Researcher: The binder covers a surface made of a short helix, some strands and the loops around them, on a CDGSH-type iron-binding zinc finger protein from unclassified Methanomicrobiales.

The target sequence is MKIKSLPNGPNMLETEESLTLKTDAGEKPLKTPCYLCRCGHSKTKPLCDGSHLAAKFEAPAAEIVGGKKT

The starting nanobody is QVQLQESGGGLVQPGGSLRLSCAASGSTSSIYIYGWYRQAPGKQRELVAAILGDDVTYYADSVKGRFTISRDNAKNTVYLQMNSLKPEDTAVYYCTARGIGRRAAYWGQGTQVTVSS

A model of the two together, with the target as the first chain:
Amino acid sequence: MKIKSLPNGPNMLETEESLTLKTDAGEKPLKTPCYLCRCGHSKTKPLCDGSHLAAKFEAPAAEIVGGKKT
Amino acid sequence: QVQLQESGGGLVQPGGSLRLSCAASGSTSSIYIYGWYRQAPGKQRELVAAILGDDVTYYADSVKGRFTISRDNAKNTVYLQMNSLKPEDTAVYYCTARGIGRRAAYWGQGTQVTVSS
Repeated sequence: MKIKSLPNGPNMLETEESLTLKTDAGEKPLKTPCYLCRCGHSKTKPLCDGSHLAAKFEAPAAEIVGGKKT
Repeated sequence: QVQLQESGGGLVQPGGSLRLSCAASGSTSSIYIYGWYRQAPGKQRELVAAILGDDVTYYADSVKGRFTISRDNAKNTVYLQMNSLKPEDTAVYYCTARGIGRRAAYWGQGTQVTVSS
């Protein structure tokens, strides 16, 4: 599993596992990669809707990579 | 490197329609979001619409219900269908793209849209 915080943009989740979004409104499958809101302005949280562009959101790139614990 | 080339601008009467195209070439596989911006004379450039991946869309309030962004992955082309055009829509329209590994956006050279009787 890998999360890439895109420069000035969302968190991109990449995985070979199937993903399901579970909310109070129900469940739906997610594609991978999927894009998670980082800017706080998405109208479809937790998912990105592109509003980071309108908000002129600024944040650095980063990467979180999963691995086994020893 | 990504190159963006806009087309489809022109002169149209109020209430008319235009379709803008943005052809993308080069290393396009890393692009996660395309956008259309516009800039009228003496105004700041503003986001009009964006498309994330294949089908997640964003619109500025001023164009909701009139403009539609779409994408043809086979042609690496993004479209902006503009209906019910108003004089206030007169601007240079720019196609943009952002990649997953780059801070700076890619920009086209722009295409002029003029809405006037």

Numbering is sequential along each chain. What meets that surface?

Modeller: The binder's CDR1 lies against target L6, P10, Y35, H52 and L53. CDR2 follows target C48 to S51 and also touches Y35 and A54, while CDR3 reaches target L6, P7, M12 and L53. Framework L47 rests on the target's helix. Every structure and outcome here is a computed prediction, with no assay behind it.

Researcher: The first round is L52D, in CDR2, where the leucine sits against target Y35 and C48. Does it do anything to predicted binding?

Modeller: Yes, it weakens it greatly, and no reliable pose emerges. Burying a carboxylate against those largely nonpolar side chains is probably too costly.

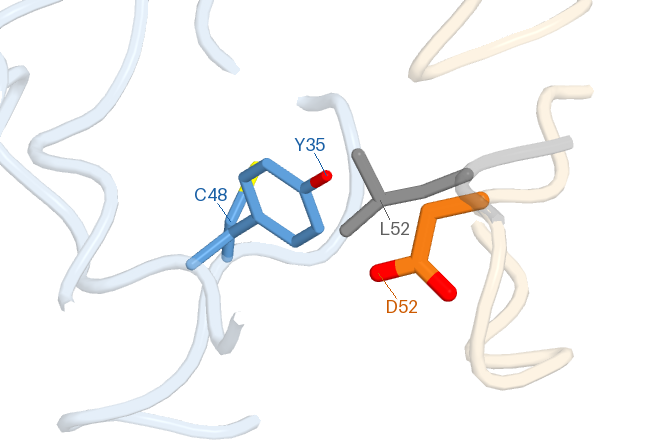
L52D beside target Y35 and C48, with the old side chain gray, the new one orange and target residues blue. Throughout, dashed lines are the polar contacts of just the one model drawn; a bond that most other predictions lack is treated as absent in the text.

Researcher: Also in CDR2, the binder's V56 touches target D49. Is V56K predicted to be affinity-enhancing, affinity-reducing or neutral?

Modeller: Neutral, so the starting design stays. The lysine leans on target L47 but comes near the like-charged target K28. Binder L52 picks up target D49, and binder D54 picks up target Y35. Gains and repulsion may cancel.

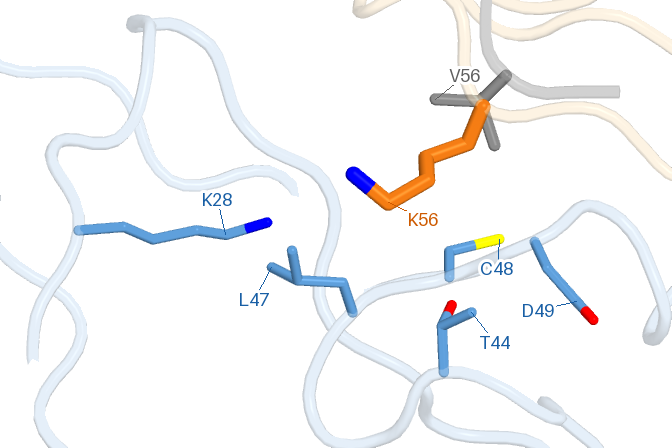
V56K with target K28, L47 and D49.

Researcher: V56N+G101N replaces the same valine, plus a CDR3 glycine with no steady target contact. Does it gain or lose predicted affinity?

Modeller: It gains, and becomes the running best. Binder N56 keeps the contact with target D49 and hydrogen-bonds to T44 and the C48 backbone. Binder N101 hydrogen-bonds to target K4. Nearby, binder L52 meets target D49, binder D54 meets target Y35, and binder D55 forms a salt bridge with target K31. Short amides seem suited to these polar partners, though neither swap can take the credit alone.

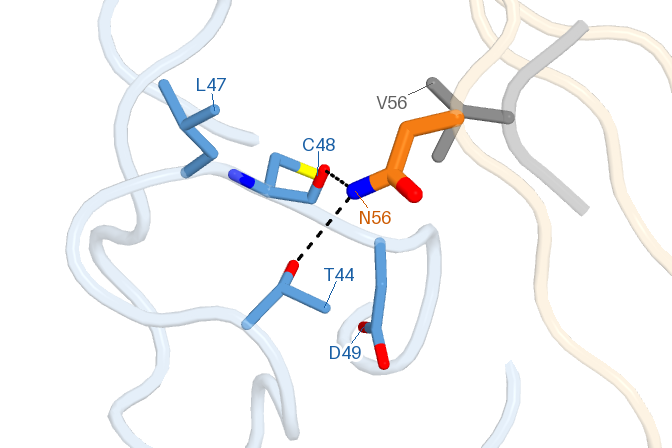
V56N with target T44, C48 and D49.

Researcher: Binder Y32, in CDR1, nestles among target L6, P10, Y35 and H52, hydrogen-bonding to the histidine. Binder A50, in CDR2, grazes target L53. With Y32R+A50F, is modelled binding tightened or loosened?

Modeller: Much loosened, by the look of it, with no convincing pose. Arginine brings charge to a mostly nonpolar pocket and phenylalanine adds bulk, so either could be responsible.

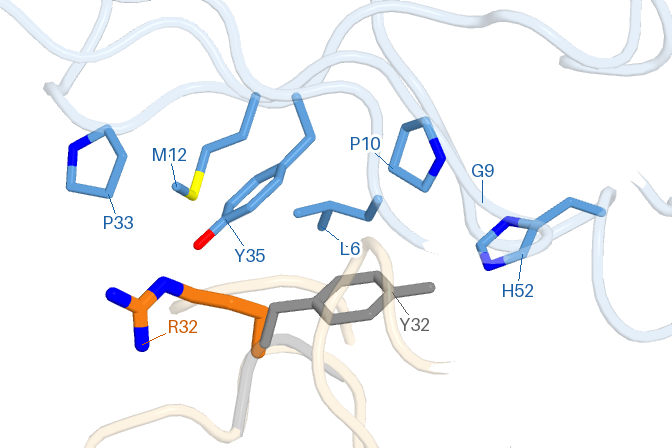
Y32R, laid onto the earlier design's pose, with target L6, P10, Y35 and H52.

Researcher: The binder's I33, in CDR1, rests on target L53. Would I33T count as affinity-maturing?

Modeller: No, it erodes predicted affinity. Threonine hardly reaches target L53. It is branched like isoleucine but smaller and polar, so it probably gives up a snug hydrophobic fit.

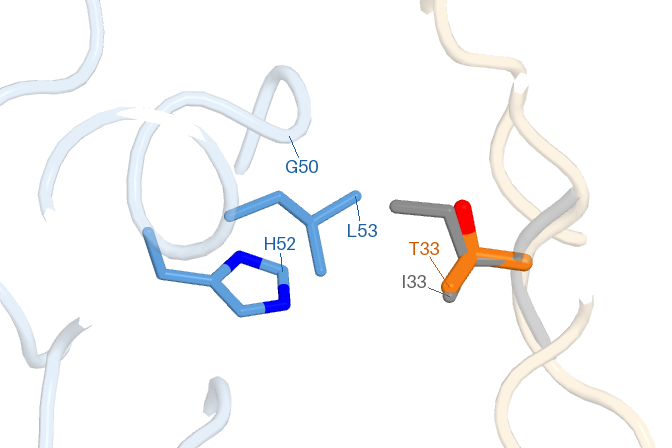
I33T near target H52 and L53.

Researcher: In CDR2, binder Y58 lies along target D49, G50 and S51, with a backbone-to-backbone hydrogen bond to D49. Does Y58L affect binding at all?

Modeller: Not really, it's predicted to be neutral, and the tyrosine stays. Leucine still covers target D49 and G50, though the S51 contact and backbone bond drop out. Binder R98 gains a hydrogen bond to the backbone of target N8. The aromatic ring itself seems dispensable.

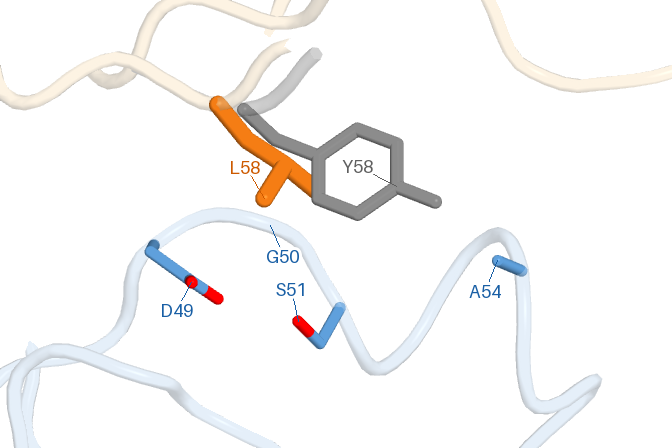
Y58L along target D49, G50 and S51.

Researcher: Binder L52 now touches target Y35, C48 and D49. How would you classify L52A?

Modeller: Affinity-reducing, in the prediction. Alanine keeps only target D49. The binder's D54 also loses target Y35, and its D55 loses the salt bridge to target K31. The leucine may both fill a hollow and position the loop that follows.

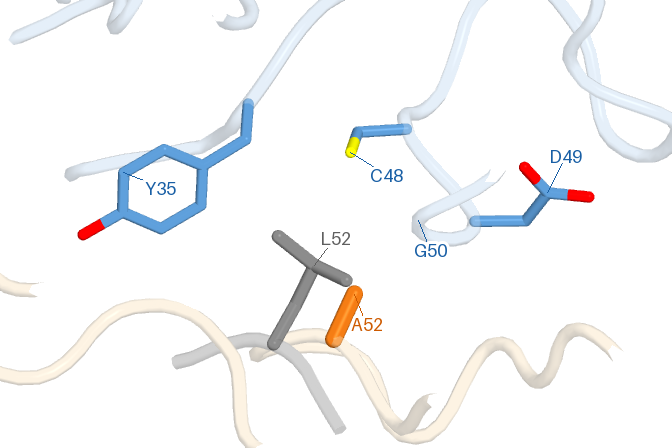
L52A with target Y35, C48 and D49.

Researcher: Y32N replaces the tyrosine among target L6, P10, Y35 and H52. Is that a predicted gain or loss against the running best?

Modeller: A large loss, leaving no dependable pose. Asparagine can hydrogen-bond, but probably cannot span the pocket as the ring does. This time the loss belongs to binder position 32 alone.

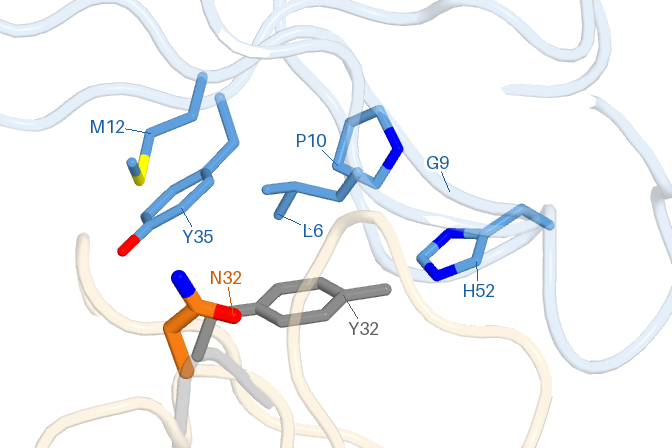
Y32N, laid onto the earlier design's pose, with target L6, P10, Y35 and H52.

Researcher: Binder G53, in CDR2, just brushes target Y35. Does G53S tighten or loosen modelled binding?

Modeller: Seemingly neither, so the glycine stays. Serine hydrogen-bonds to target Y35, but binder D54 loses its contact with that residue, which may make it an even trade.

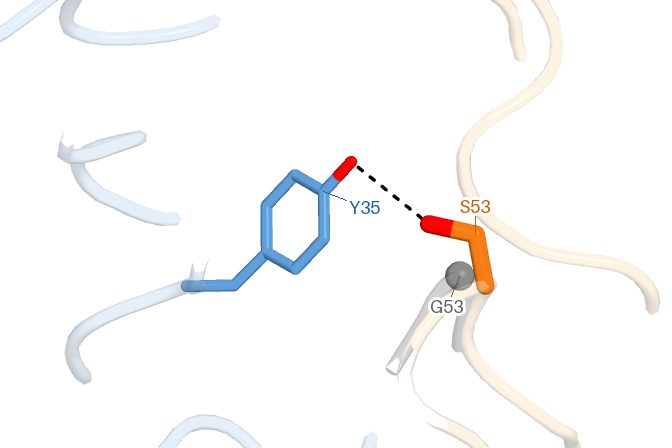
G53S beside target Y35.

Researcher: I33P changes the isoleucine resting on target L53. Does it mature affinity?

Modeller: No, predicted affinity erodes sharply, and the complex has no trustworthy pose. Proline shortens the side chain and constrains the backbone, perhaps disturbing the neighbouring binder Y32 too.

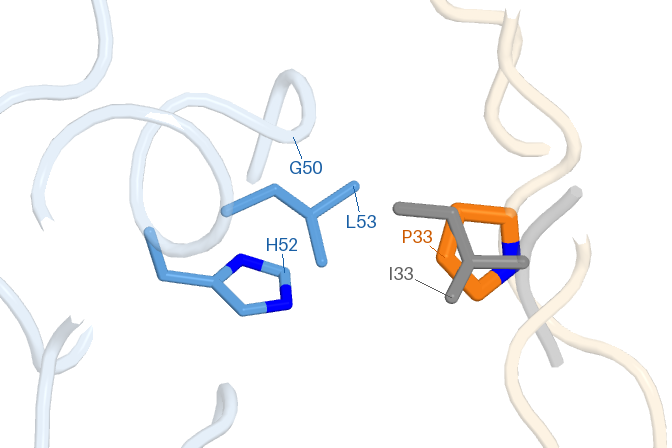
I33P near target H52 and L53.

Researcher: I33F+D55S changes that same contact with target L53, along with the CDR2 aspartate paired with target K31. Does it do anything to binding?

Modeller: Yes, it's predicted to weaken it greatly, again without a credible pose. The ring may be too bulky, and serine cannot make the salt bridge. The two effects cannot be separated here.

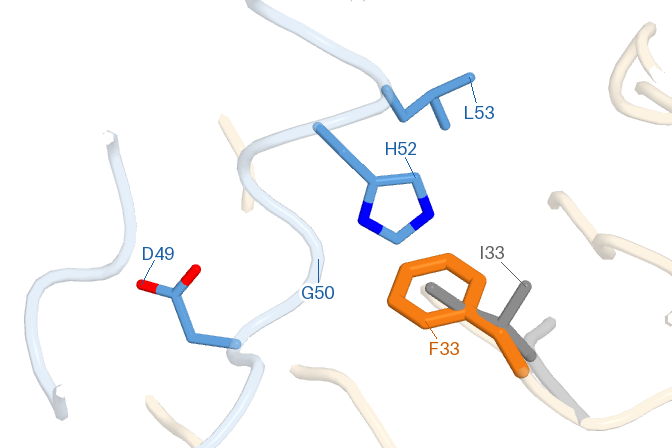
I33F near target G50, H52 and L53.

Researcher: Y58Q replaces the tyrosine along target D49, G50 and S51. Enhancing, reducing or neutral?

Modeller: Predicted to be affinity-reducing. Glutamine touches target D49 and hydrogen-bonds to its backbone and to S51, but loses G50. Binder R98 again bonds to the target's N8 backbone. Since leucine is tolerated, nonpolar cover over this stretch probably matters more than added hydrogen bonds.

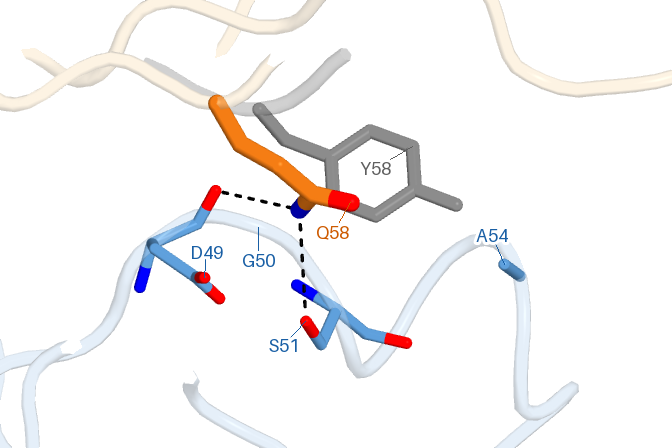
Y58Q along target D49, G50 and S51.

Researcher: L52F+Y58L alters the leucine against target Y35, C48 and D49, and the tyrosine over target D49 to S51. Does predicted affinity rise or fall?

Modeller: It falls steeply, and no clear pose remains. Y58L alone is neutral, which points to L52F. The space that suits leucine is probably too tight for a ring.

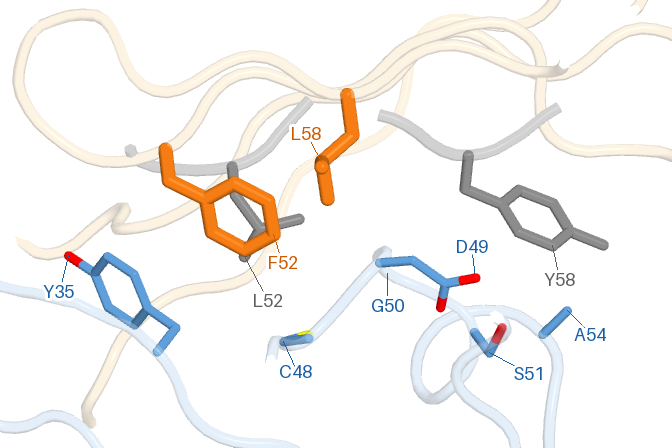
L52F+Y58L with target Y35, C48, D49, G50 and S51.

Researcher: In CDR3, binder R103 only skims target P7 and N8. With R103Y, is binding tightened or loosened?

Modeller: Tightened, according to the model, and the swap joins the running best. Tyrosine settles against target P7, N8 and P60 and hydrogen-bonds to the A61 backbone. A flat ring suits proline surfaces, and it probably helps by tying the binder to two distant stretches of the target chain.

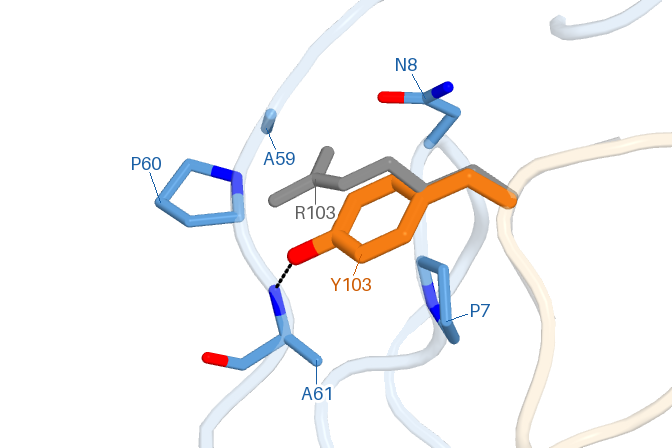
R103Y with target P7, N8, P60 and A61.

Researcher: Binder I33 sits on target L53, and binder D54, in CDR2, on target Y35. Would I33L+D54N be affinity-maturing?

Modeller: No, it lowers predicted affinity. Both contacts survive, and the binder's framework Y37 even reaches target L53, so the contacts don't explain the drop. Altered branching or the lost charge could be involved.

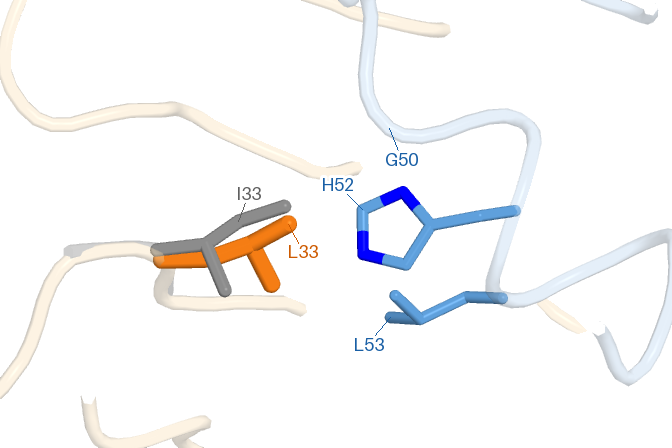
I33L near target H52 and L53.

Researcher: I33V+I100L changes the isoleucine on target L53 and a CDR3 isoleucine on target L6 and M12. Any effect on predicted binding?

Modeller: Yes, it weakens it. Binder L100 keeps both partners, while binder V33 scarcely meets target L53. The resemblance to I33T makes the shorter valine a suspect, but neither swap is isolated.

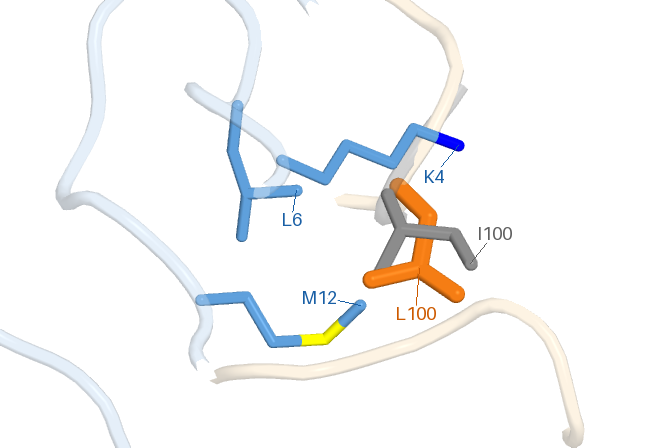
I100L with target L6 and M12.

Researcher: Binder G53 lightly touches target Y35, and binder N101 hydrogen-bonds to target K4. Where would you class G53Y+N101L?

Modeller: As affinity-reducing, by prediction. Binder Y53 gains contact with target Y35, but binder L101 loses the K4 bond and only brushes target P7. That lost bond may matter, or the large ring may strain CDR2.

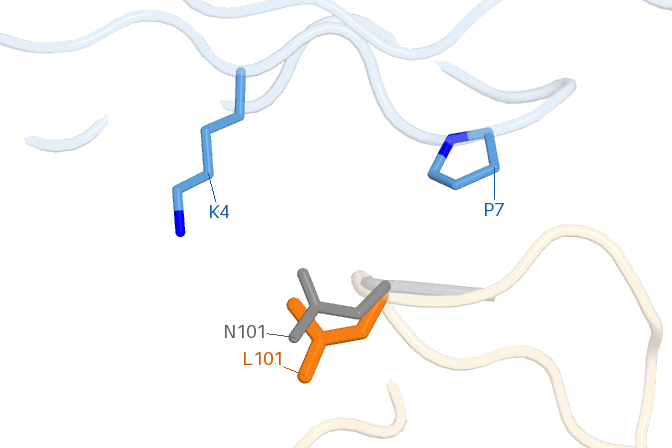
N101L with target K4 and P7.

Researcher: The binder's R98, in CDR3, leans on target L53. Does R98N lose or gain affinity?

Modeller: It gains predicted affinity and is carried into the running best. Asparagine makes only faint contact with target L53, so the contacts don't account for this. Shedding a long, flexible, charged side chain beside a hydrophobic residue might help.

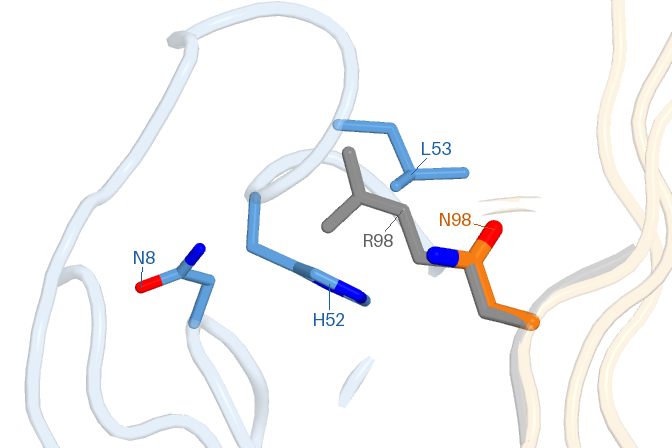
R98N with target N8, H52 and L53.

Researcher: I33Y replaces the isoleucine against target L53. Is modelled binding tighter or looser?

Modeller: Far looser, it appears. Tyrosine still touches target L53, and binder Y58 gains contact with target D49, but binder Y32 no longer lies snugly against target H52. The larger ring seems to unsettle its neighbour.

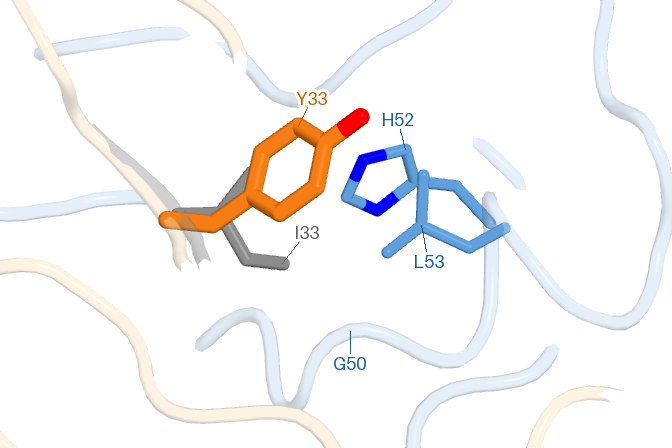
I33Y near target G50, H52 and L53.

Researcher: Which design comes out best overall?

Modeller: The one carrying V56N+R98N+G101N+R103Y. It is predicted to bind far better than the start, with a confidently modelled interface.

Its sequence is QVQLQESGGGLVQPGGSLRLSCAASGSTSSIYIYGWYRQAPGKQRELVAAILGDDNTYYADSVKGRFTISRDNAKNTVYLQMNSLKPEDTAVYYCTANGINRYAAYWGQGTQVTVSS

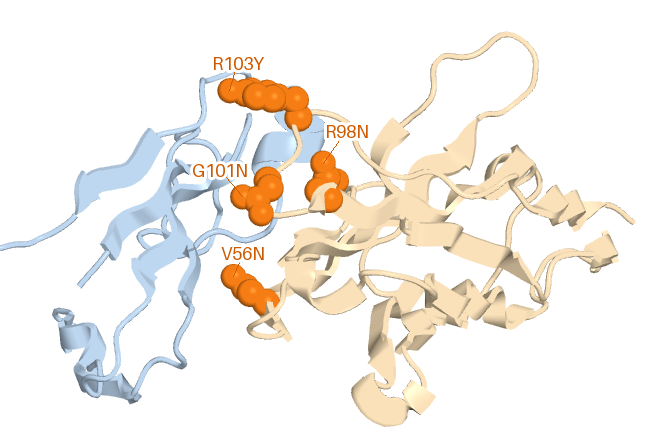
The whole final complex, with the target pale blue, the binder pale orange and side chains that differ from the start as orange spheres.

Researcher: What does this target want from a binder?

Modeller: The predictions favor a closely fitted, largely hydrophobic core. Binder Y32 fills the pocket of target L6, P10, Y35 and H52. Binder I33 suits target L53, and every variant replacing it fares worse, whether the substitute is smaller, larger or differently branched. Binder L52 offers a medium aliphatic side chain to target Y35, C48 and D49. Binder position 58 wants nonpolar cover over target G50, from tyrosine or leucine. Binder L47 on the target's helix and I100 on target L6 and M12 stay throughout, though neither is changed alone.

Around that core, the predictions favor tyrosine at binder 103, against target P7 and P60, and asparagine over arginine at binder 98. Asparagines at binder 56 and 101 help as a pair, reaching target T44, C48 and K4, with binder D55 facing target K31.

They disfavor charge, shrinkage or extra bulk at binder 52, a small polar residue at 32, proline or aromatic rings at 33, and glutamine at 58. An added hydrogen bond is no guarantee of better predicted binding when it displaces an existing contact.